An antibody Fv against a bacterial acylphosphatase

A methionine, the very first residue of the target chain, lies in the site considered here, alongside residues from neighbouring strands and a helix. The target is an acylphosphatase from an unclassified Bacteriovorax, and the binder is an antibody Fv. Nothing here was measured: structures and binding effects alike are computational predictions.

Target sequence: MKVSFYVYGRVQAVMFRKTFCYGAIARKLEAGATNDRQNRERVLCSVCGDSDNIQQFLEELQTLDTLNSWGAKVLNIEVLEEFHDLEKHEITTTNVDHKPRTQDIEFFL

Starting design: VH: EVQLVQSGAEVKKPGSSVKVSCKASGGTFRRANISWVRQAPGQGLEWMGGYFVLLEFSNYAQKFQGRVTITADESTSTAYMELSSLRSEDTAVYYCARNDNNNGRVVRFFNPNFAYWGQGTLVTVSS VL: DIQMTQSPSSLSASVGDRVTITCRASQSIGGDLNWYQQKPGKAPKLLIYDTSNLQSGVPSRFSGSGSGTDFTLTISSLQPEDFATYYCQQNYKSKATFGQGTKLEIK

In silico complex, binder last:
């Protein structure tokens, strides 16, 4: 399965994209995330993998009180009809470890 | 205009299963979140679960997990609810209901509201 | 699951009265609360969605308010056709829960 969606909430400038990609890796999913420059309350996301794992991941993404110790939080998910290719995202499960990790952050996703 | 037409009333014995259908017309079926809500005689409304047609995702209320299966057939625009291991407490009117996907947003499946309702299907479980 | 508690469970009022029904969630649901009217033998009818938005075709005497955990349905001037049972329903995140209902009877 492959699906793209917006997440809405406290999702920019709080390490959401890294948190999202690490959560996807932990669930054996390929993923990518890109900040929406025109709307600071949403991030464009894509995920590929097993459909049951994707469903569980999206439900956890929307239900956790906070996704990391910096307060990343998803309030709503809006599924798109068009898939946005993984390689076009700013942060992906392939490149998430290429950038320096900020110390003193915990990932809860 | 979205319309939901359900299959007819059923009388079932304890321990059997029932499968209720809900045929949709109007709107875009593949973008629907179809839910099933039941109401026992003289009682309130009880959400059983939902099915998001586009991604084929289902979720169920904890009370019904393991006994209920909600599916859809996109080629016929029909949703189904199957409840197994029936008991007398399952005697109720069963409604299908659908969210309203207005304002041009691409499908939103985690926030079900119930803008459209079927007419209801009475299921009676008796020996 | 999120528990929804309605108050009162039943209410008697006269035509022309202002009626208020409340609904409380066991945790914050933001504004993700809907109100339904159900008459005997009929399917429920959506009145208010997302706390305060009036559904098309619903009379303007119905209004909704609240946020977080506490929500209110108001009928500003009760009409004879408003005899019904009213339900709140949360649609926060992926699962739905109904309140137990409020039966409104006309004196």
């Amino acid at each position: 399965m492959k699906v793209s969606f917006y997440v809405y909430g406290r999702v920019q400038a709080v390490m959401f994209r890294k948190t999202f990609c690490y959560g996807a890796i932990a669930r054996k999913l390929e993923a990518g995330a890109t900040n929406d420059r025109q709307n600071r309350e949403r991030v464009l996301c894509s995920v590929c993998g097993d459909s049951d794992n994707i469903q569980q991941f999206l439900e956890e993404l929307q239900t956790l009180d906070t996704l990391n110790s910096w307060g990343a939080k998803v309030l709503n998910i809006e599924v798109l009809e068009e898939f946005h290719d993984l390689e076009k995202h700013e942060i992906t499960t392939t490149n998430v470890d290429h950038k320096p990790r900020t110390q003193d952050i915990e990932f809860f996703l | 205009e979205v319309q939901l037409v359900q299959s007819g009333a059923e009388v079932k014995k304890p321990g059997s299963s029932v499968k209720v259908s809900c045929k949709a017309s109007g709107g875009t079926f593949r973008r629907a979140n179809i839910s099933w809500v039941r109401q026992a005689p003289g009682q309130g409304l009880e959400w059983m679960g939902g099915y998001f047609v586009l991604l084929e995702f289902s979720n169920y209320a904890q009370k019904f997990q393991g006994r209920v299966t909600i599916t859809a057939d996109e080629s016929t625009s029909t949703a189904y609810m199957e409840l197994s291991s029936l008991r007398s407490e399952d005697t109720a009117v069963y409604y299908c209901a659908r969210n309203d996907n207005n304002n041009g947003r691409v499908v939103r499946f985690f926030n079900p509201n119930f803008a459209y309702w079927g007419q209801g299907t009475l299921v009676t479980v008796s020996s | 699951d999120i528990q929804m508690t309605q108050s009162p469970s039943s209410l008697s009022a006269s035509v022309g009265d202002r009626v208020t029904i409340t609904c409380r969630a066991s945790q914050s649901i933001g504004g993700d609360l809907n109100w339904y009217q159900q008459k005997p033998g009929k399917a429920p009818k959506l009145l208010i969605y997302d706390t305060s938005n009036l559904q098309s075709g619903v009379p303007s005497r119905f209004s909704g308010s609240g946020s977080g955990t506490d929500f209110t349905l108001t009928i500003s001037s009760l009409q004879p056709e408003d005899f019904a049972t009213y339900y709140c329903q949360q649609n926060y995140k992926s699962k739905a829960t109904f309140g137990q209902g409020t039966k409104l009877e006309i004196k």

The prefixes H: and L: mark the binder's heavy and light chains, and unprefixed residues belong to the target. Numbering runs sequentially along each chain and follows no antibody scheme. Each mutant is made from the running best and compared with it, beginning with the starting design.

What happens with H:L55P/H:S58D/H:V107P?

Result: Predicted affinity falls sharply. In the starting design, H:L55 in CDR-H2 rests against V3 and V79, H:S58 forms a backbone hydrogen bond to Q55, and H:V107 in CDR-H3 only brushes E78. The mutant cannot be placed reliably, so its contacts are unknown. Proline restricts the backbone and removes an amide hydrogen, which may disturb either loop.

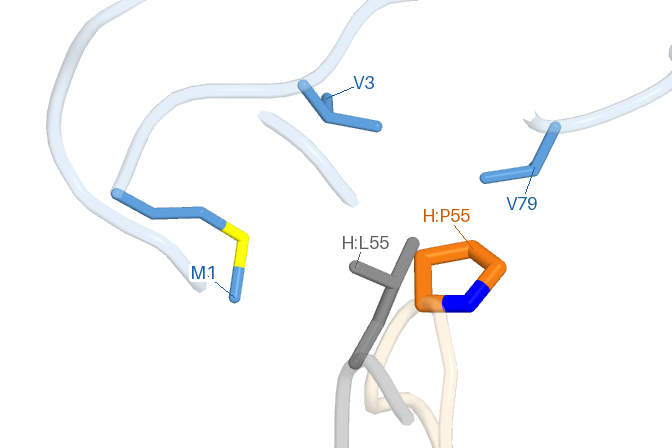
H:L55P near M1, V3 and V79, overlaid on the earlier pose, with the old side chain gray, the new one orange and target residues blue. These views use one predicted model apiece and draw its polar contacts as dashes; the text counts only contacts that most of the models share.

How does H:L55E/H:S58D/H:R105Y fare?

Result: Computed binding goes far down, again without a trustworthy pose. Glutamate puts a charge where leucine covered two valines, a likely poor match. Tyrosine in CDR-H3 gives up the salt bridge from H:R105 to E78, and the arginine's hydrogen bond to Y8 may go too. Both mutants so far also carry H:S58D, so the cause cannot be isolated.

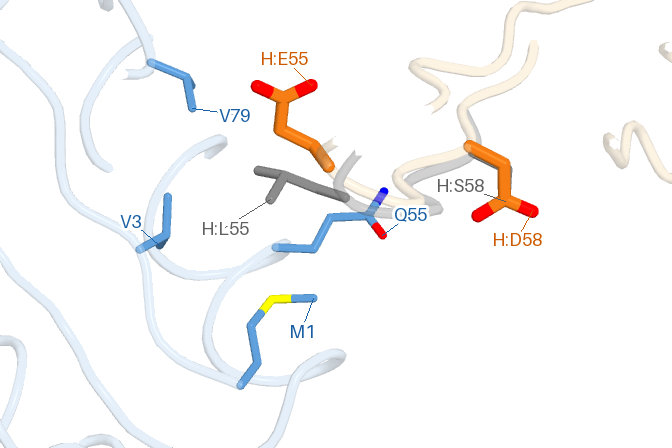
H:L55E and H:S58D overlaid on the earlier pose, with M1, V3, Q55 and V79.

What does H:R105G/L:G30Y/L:D32F do?

Result: Predicted binding is much stronger, and this mutant becomes the running best. H:G105 trades the arginine's contacts with Y8 and E78 for a backbone-to-backbone hydrogen bond with E81, against which H:R31 and H:L54 now pack. In CDR-L1, two positions that had no steady contact join the interface: L:Y30 lies against K73 and L75, and L:F32 against L75 and N76. Aromatic cover for L75 and a closer backbone fit could both contribute. Evidently the E78 salt bridge is dispensable.

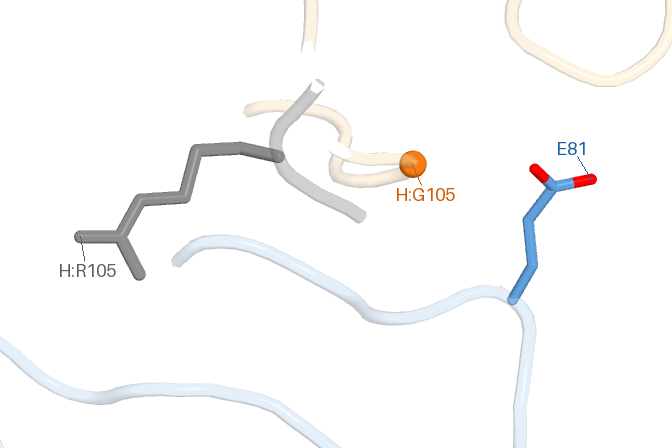
H:R105G beside E81, with the old binder overlaid on the new pose.

And if the mutations are H:R31W/H:L54W/L:K93R?

Result: Computed binding drops steeply, and no dependable pose emerges. H:R31 in CDR-H1 had formed a salt bridge with E81, H:L54 had packed against that glutamate, and L:K93 in CDR-L3 had hydrogen-bonded to the backbone of T63. Two tryptophans may crowd E81 while depriving it of a positive partner.

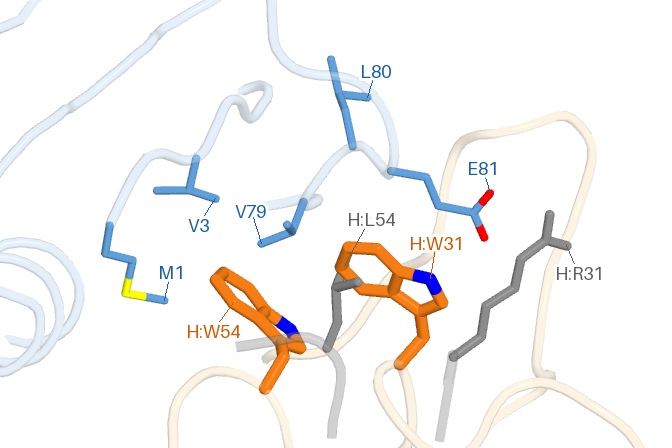
H:L54W and H:R31W with M1, V3, V79, L80 and E81.

Where does H:S58P/L:K93G lead?

Result: Predicted affinity rises, and both mutations are carried forward. H:P58 keeps the backbone hydrogen bond to Q55, which needs no serine hydroxyl, and its ring may steady CDR-H2. L:G93 lets go of T63. Elsewhere, H:R108 settles against N76 and H:F57 slips off I54. These contacts do not clearly explain the gain.

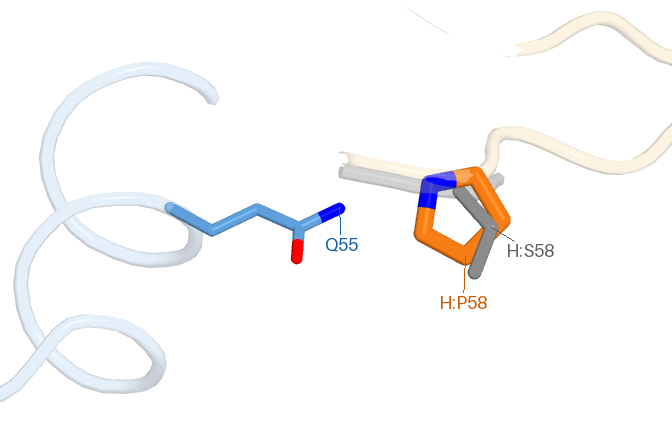
H:S58P next to Q55.

What comes of H:R30N/H:L54K/H:F57N?

Result: Predicted binding is weaker. H:N30 loses the salt bridge that H:R30 made with E81, and the one from H:R31 disappears as well. H:K54 replaces packing on E81 with hydrogen bonds to the backbone of L80 and E81. Where H:F57 spanned M1, S51 and Q55, asparagine reaches only Q55. The new polar contacts apparently fail to repay the lost packing and charge pairing.

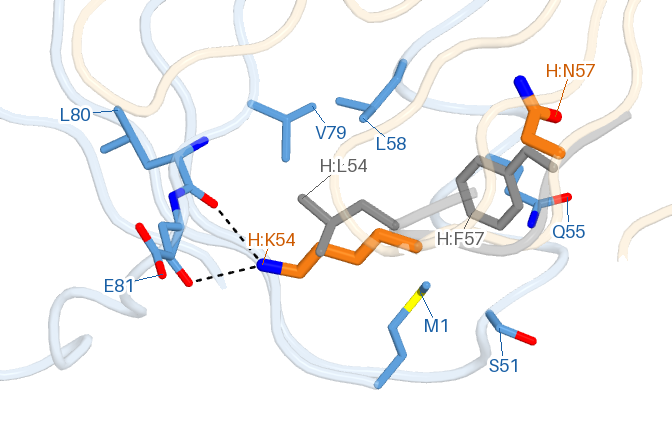
H:F57N and H:L54K with M1, S51, Q55, L58, V79, L80 and E81.

How does the interface respond to H:L55Y/H:F57Q/L:Y92W?

Result: There is a large fall in predicted affinity, with no reliable pose to inspect. Tyrosine may be too bulky for the leucine's place on V3 and V79, and glutamine lacks the flat nonpolar face of H:F57. In CDR-L3, L:Y92 had packed on L75 and hydrogen-bonded to Q62 and K73; tryptophan has no hydroxyl to offer K73.

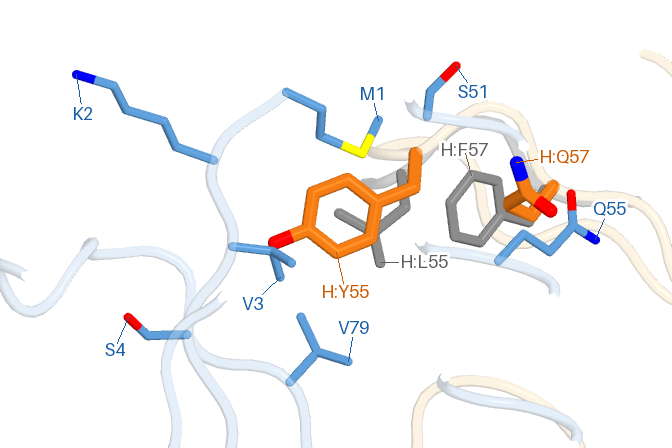
H:L55Y and H:F57Q overlaid on the earlier pose, with target residues including M1, V3, Q55 and V79.

What about H:F52M/H:F57Y/H:F109S?

Result: Computed binding goes down a long way, and the pose is uncertain. H:F52 in CDR-H2 had touched V79, while H:F109 in CDR-H3 had covered L58, I77 and V79 and paired its backbone with I77. Serine could keep that pairing but is too small to cover the hydrophobic patch. The methionine, or the added hydroxyl at H:57, may also cost something.

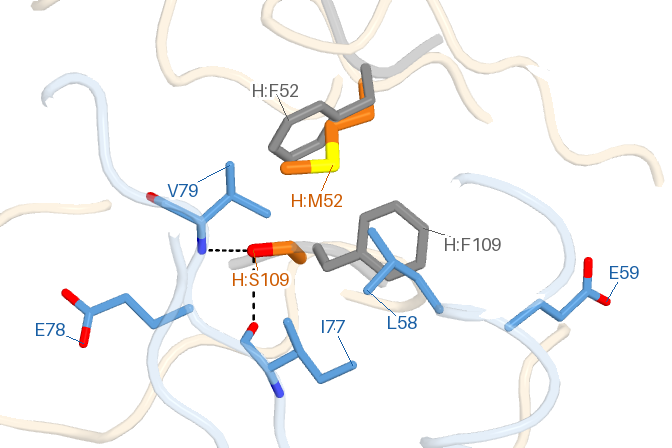
H:F109S and H:F52M with L58, E59, I77, E78 and V79.

What is the effect of H:F109Y/H:N111P/L:K95R?

Result: Computed binding goes up, making this the running best. H:Y109 preserves the phenylalanine's packing and its backbone bond to I77. Neither H:111 nor L:95 holds a steady target contact before or after, so any effect from them is presumably indirect. H:V106 gains contact with Y6 and L:Y92 packs on Q62, while H:R108 eases off N76 and H:F110 off E59. Tyrosine is compatible with the patch, though it cannot be credited alone.

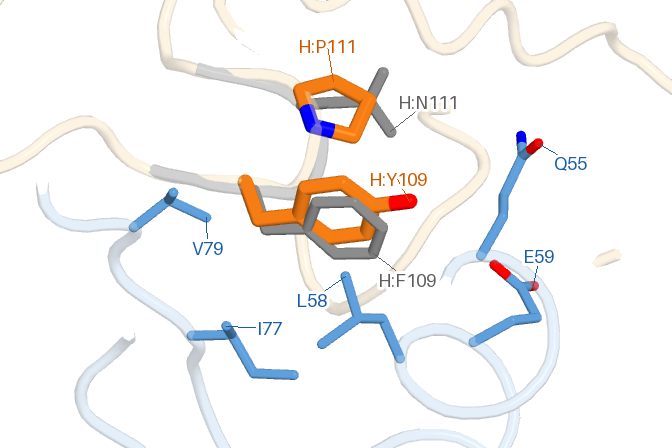
H:F109Y and H:N111P with Q55, L58, E59, I77 and V79.

How does H:G104P/H:F110N/H:N113D, all in CDR-H3, compare?

Result: Predicted binding is stronger, and the running best takes on all three mutations. H:F110 had packed against Q62 and I77; H:N110 instead hydrogen-bonds to Q62, a natural pairing of two amides. L:Y92 stops packing on Q62. Positions H:104 and H:113 stay clear of the target, although proline in place of glycine might help hold the loop in shape.

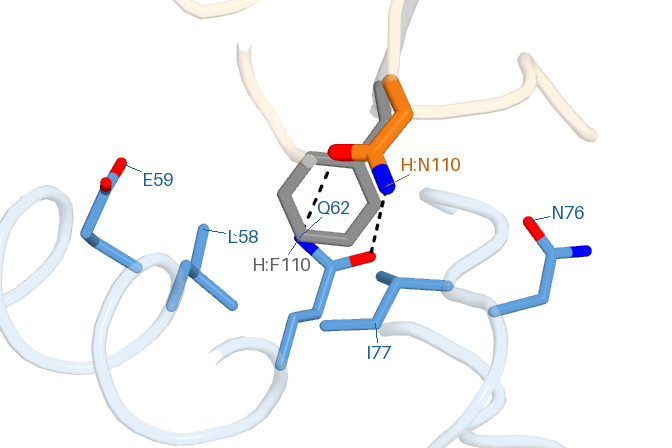
H:F110N with L58, E59, Q62, N76 and I77.

What follows from H:F57L/H:V107F/L:Y92R?

Result: Predicted affinity falls markedly. H:F57 by now covers M1, S51, I54 and Q55, and leucine retains only M1 and Q55. H:F107 keeps the valine's backbone bond with V79 and adds packing on E81, but H:V106 leaves Y6. L:R92 stays on L75 and bonds to the backbone of Q62, V74 and L75, yet it sets a positive charge near K73, the tyrosine's former hydrogen-bond partner. Repulsion and thinner packing may outweigh the added bonds.

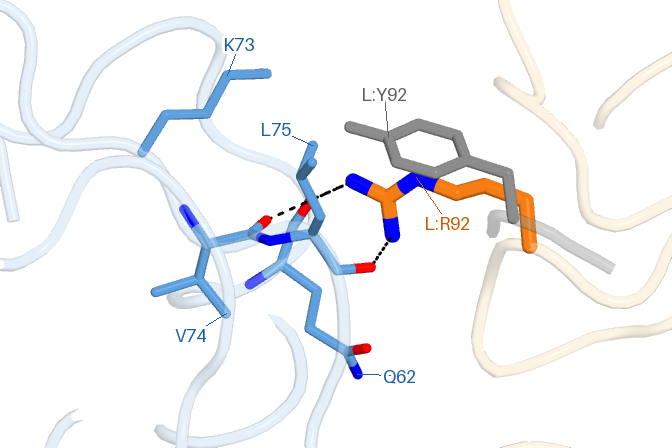
L:Y92R with Q62, K73, V74 and L75.

What does the target make of H:F57L/H:Y109S/L:F32L?

Result: Predicted binding is far weaker, and the mutant has no convincing placement. Each mutation removes an aromatic ring: from the surface around M1 and I54, from the L58, I77 and V79 patch, and from L75 and N76. Smaller side chains probably leave these surfaces poorly covered, but the losses cannot be separated.

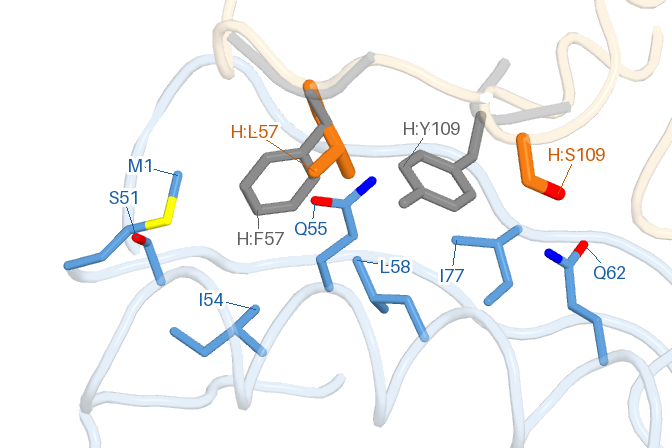
H:Y109S and H:F57L overlaid on the earlier pose, with M1, S51, I54, Q55, L58, Q62 and I77.

What happens with H:F57Y/H:G105A/H:N110Q, each a small chemical step?

Result: Computed binding goes down heavily. H:A105 keeps the backbone bond with E81. H:Q110 still bonds to Q62, and also packs on it and reaches the backbone of I77. The visible losses are in CDR-H2, where H:Y57 touches only Q55, leaving M1, S51 and I54, and H:P58 loses its bond to Q55. This suggests that the extra hydroxyl does not fit, though the other mutations may contribute.

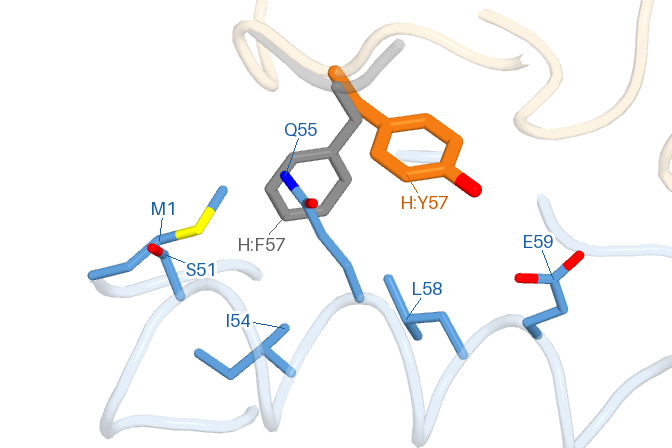
H:F57Y with M1, S51, I54, Q55, L58 and E59.

How does H:V106E/H:Y109M/L:Y30I turn out?

Result: Predicted affinity drops by a wide margin. H:E106 keeps the valine's packing on Y6, E78 and L80 and adds a hydrogen bond to Y8 and a salt bridge with R42, but it sits near the like charge of E78. H:M109 keeps its backbone bond to I77 while no longer packing there, and L:I30 still touches L75. H:R108 gains a backbone bond to E78, whereas H:F57 leaves S51 and I54 and H:R31 stops packing on E81. Repulsion and looser packing are plausible causes.

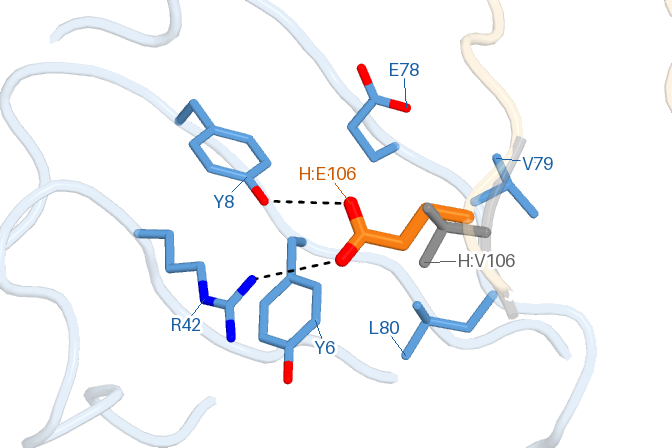
H:V106E with Y6, Y8, R42, E78, V79 and L80.

What does H:V106I/H:R108N bring?

Result: Computed binding is essentially unchanged, and the running best stays. H:I106 holds on to L80 but loses Y6 and E78. H:N108 hydrogen-bonds to N76, where arginine only grazed N76, I77 and E78. A loss and a gain may cancel, or neither may matter much.

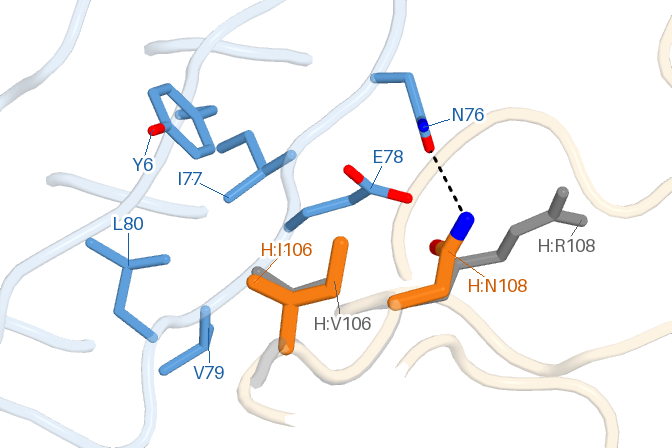
H:V106I and H:R108N with Y6, N76, I77, E78, V79 and L80.

And what of H:F57A/H:P58N/H:R108A?

Result: Predicted affinity falls. H:A57 reaches only Q55, abandoning M1, S51 and I54. H:N58 keeps the backbone bond to Q55, and H:A108, like the arginine, hardly meets the target. The missing phenyl ring is the likeliest cause, though losing the proline's rigidity could add to it.

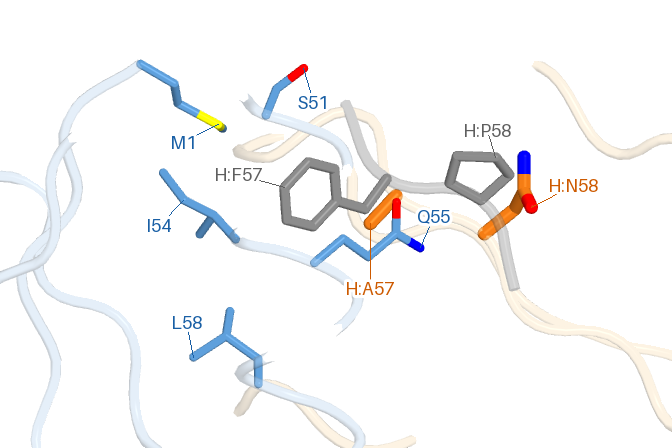
H:F57A and H:P58N with M1, S51, I54, Q55 and L58.

The best design overall is the one completed by H:G104P/H:F110N/H:N113D. It also carries H:R105G/L:G30Y/L:D32F, H:S58P/L:K93G and H:F109Y/H:N111P/L:K95R. Its modelled interface is confident, and its predicted binding is much stronger than that of the starting design.

Final design: VH: EVQLVQSGAEVKKPGSSVKVSCKASGGTFRRANISWVRQAPGQGLEWMGGYFVLLEFPNYAQKFQGRVTITADESTSTAYMELSSLRSEDTAVYYCARNDNNNPGVVRYNPPDFAYWGQGTLVTVSS VL: DIQMTQSPSSLSASVGDRVTITCRASQSIYGFLNWYQQKPGKAPKLLIYDTSNLQSGVPSRFSGSGSGTDFTLTISSLQPEDFATYYCQQNYGSRATFGQGTKLEIK

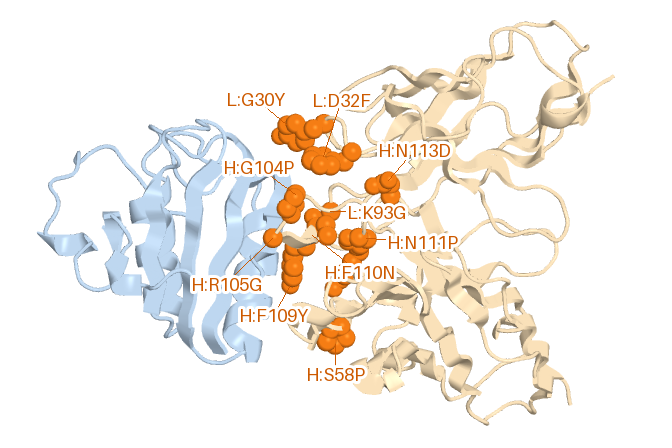
The whole final complex, with the target pale blue, the binder pale orange and side chains that differ from the start as orange spheres.

What, then, does this target want? Because the mutations came in groups, each preference is an inference. The predictions favor nonpolar cover across its strands and helix: leucine at H:55 over M1, V3 and V79, phenylalanine at H:57 over M1, S51, I54 and Q55, and tyrosine or phenylalanine at H:109 over L58, I77 and V79. Around L75 they favor the aromatic rings of L:Y30, L:F32 and L:Y92.

They also favor a CDR-H3 that pairs its backbone with the target's, through H:G105 to E81, H:V107 to V79 and H:Y109 to I77, with valine or isoleucine at H:106. Polar partners complete the site: H:R31 for E81, H:N110 for Q62, the backbone of H:P58 for Q55, L:Y92 for K73 and L:S94 for E59.

The predictions argue against replacing H:L55 or H:F57, removing the ring at H:109, crowding E81 with tryptophans, and placing like charges beside K73 or E78. On this surface, extra hydrogen bonds are not expected to make up reliably for lost packing.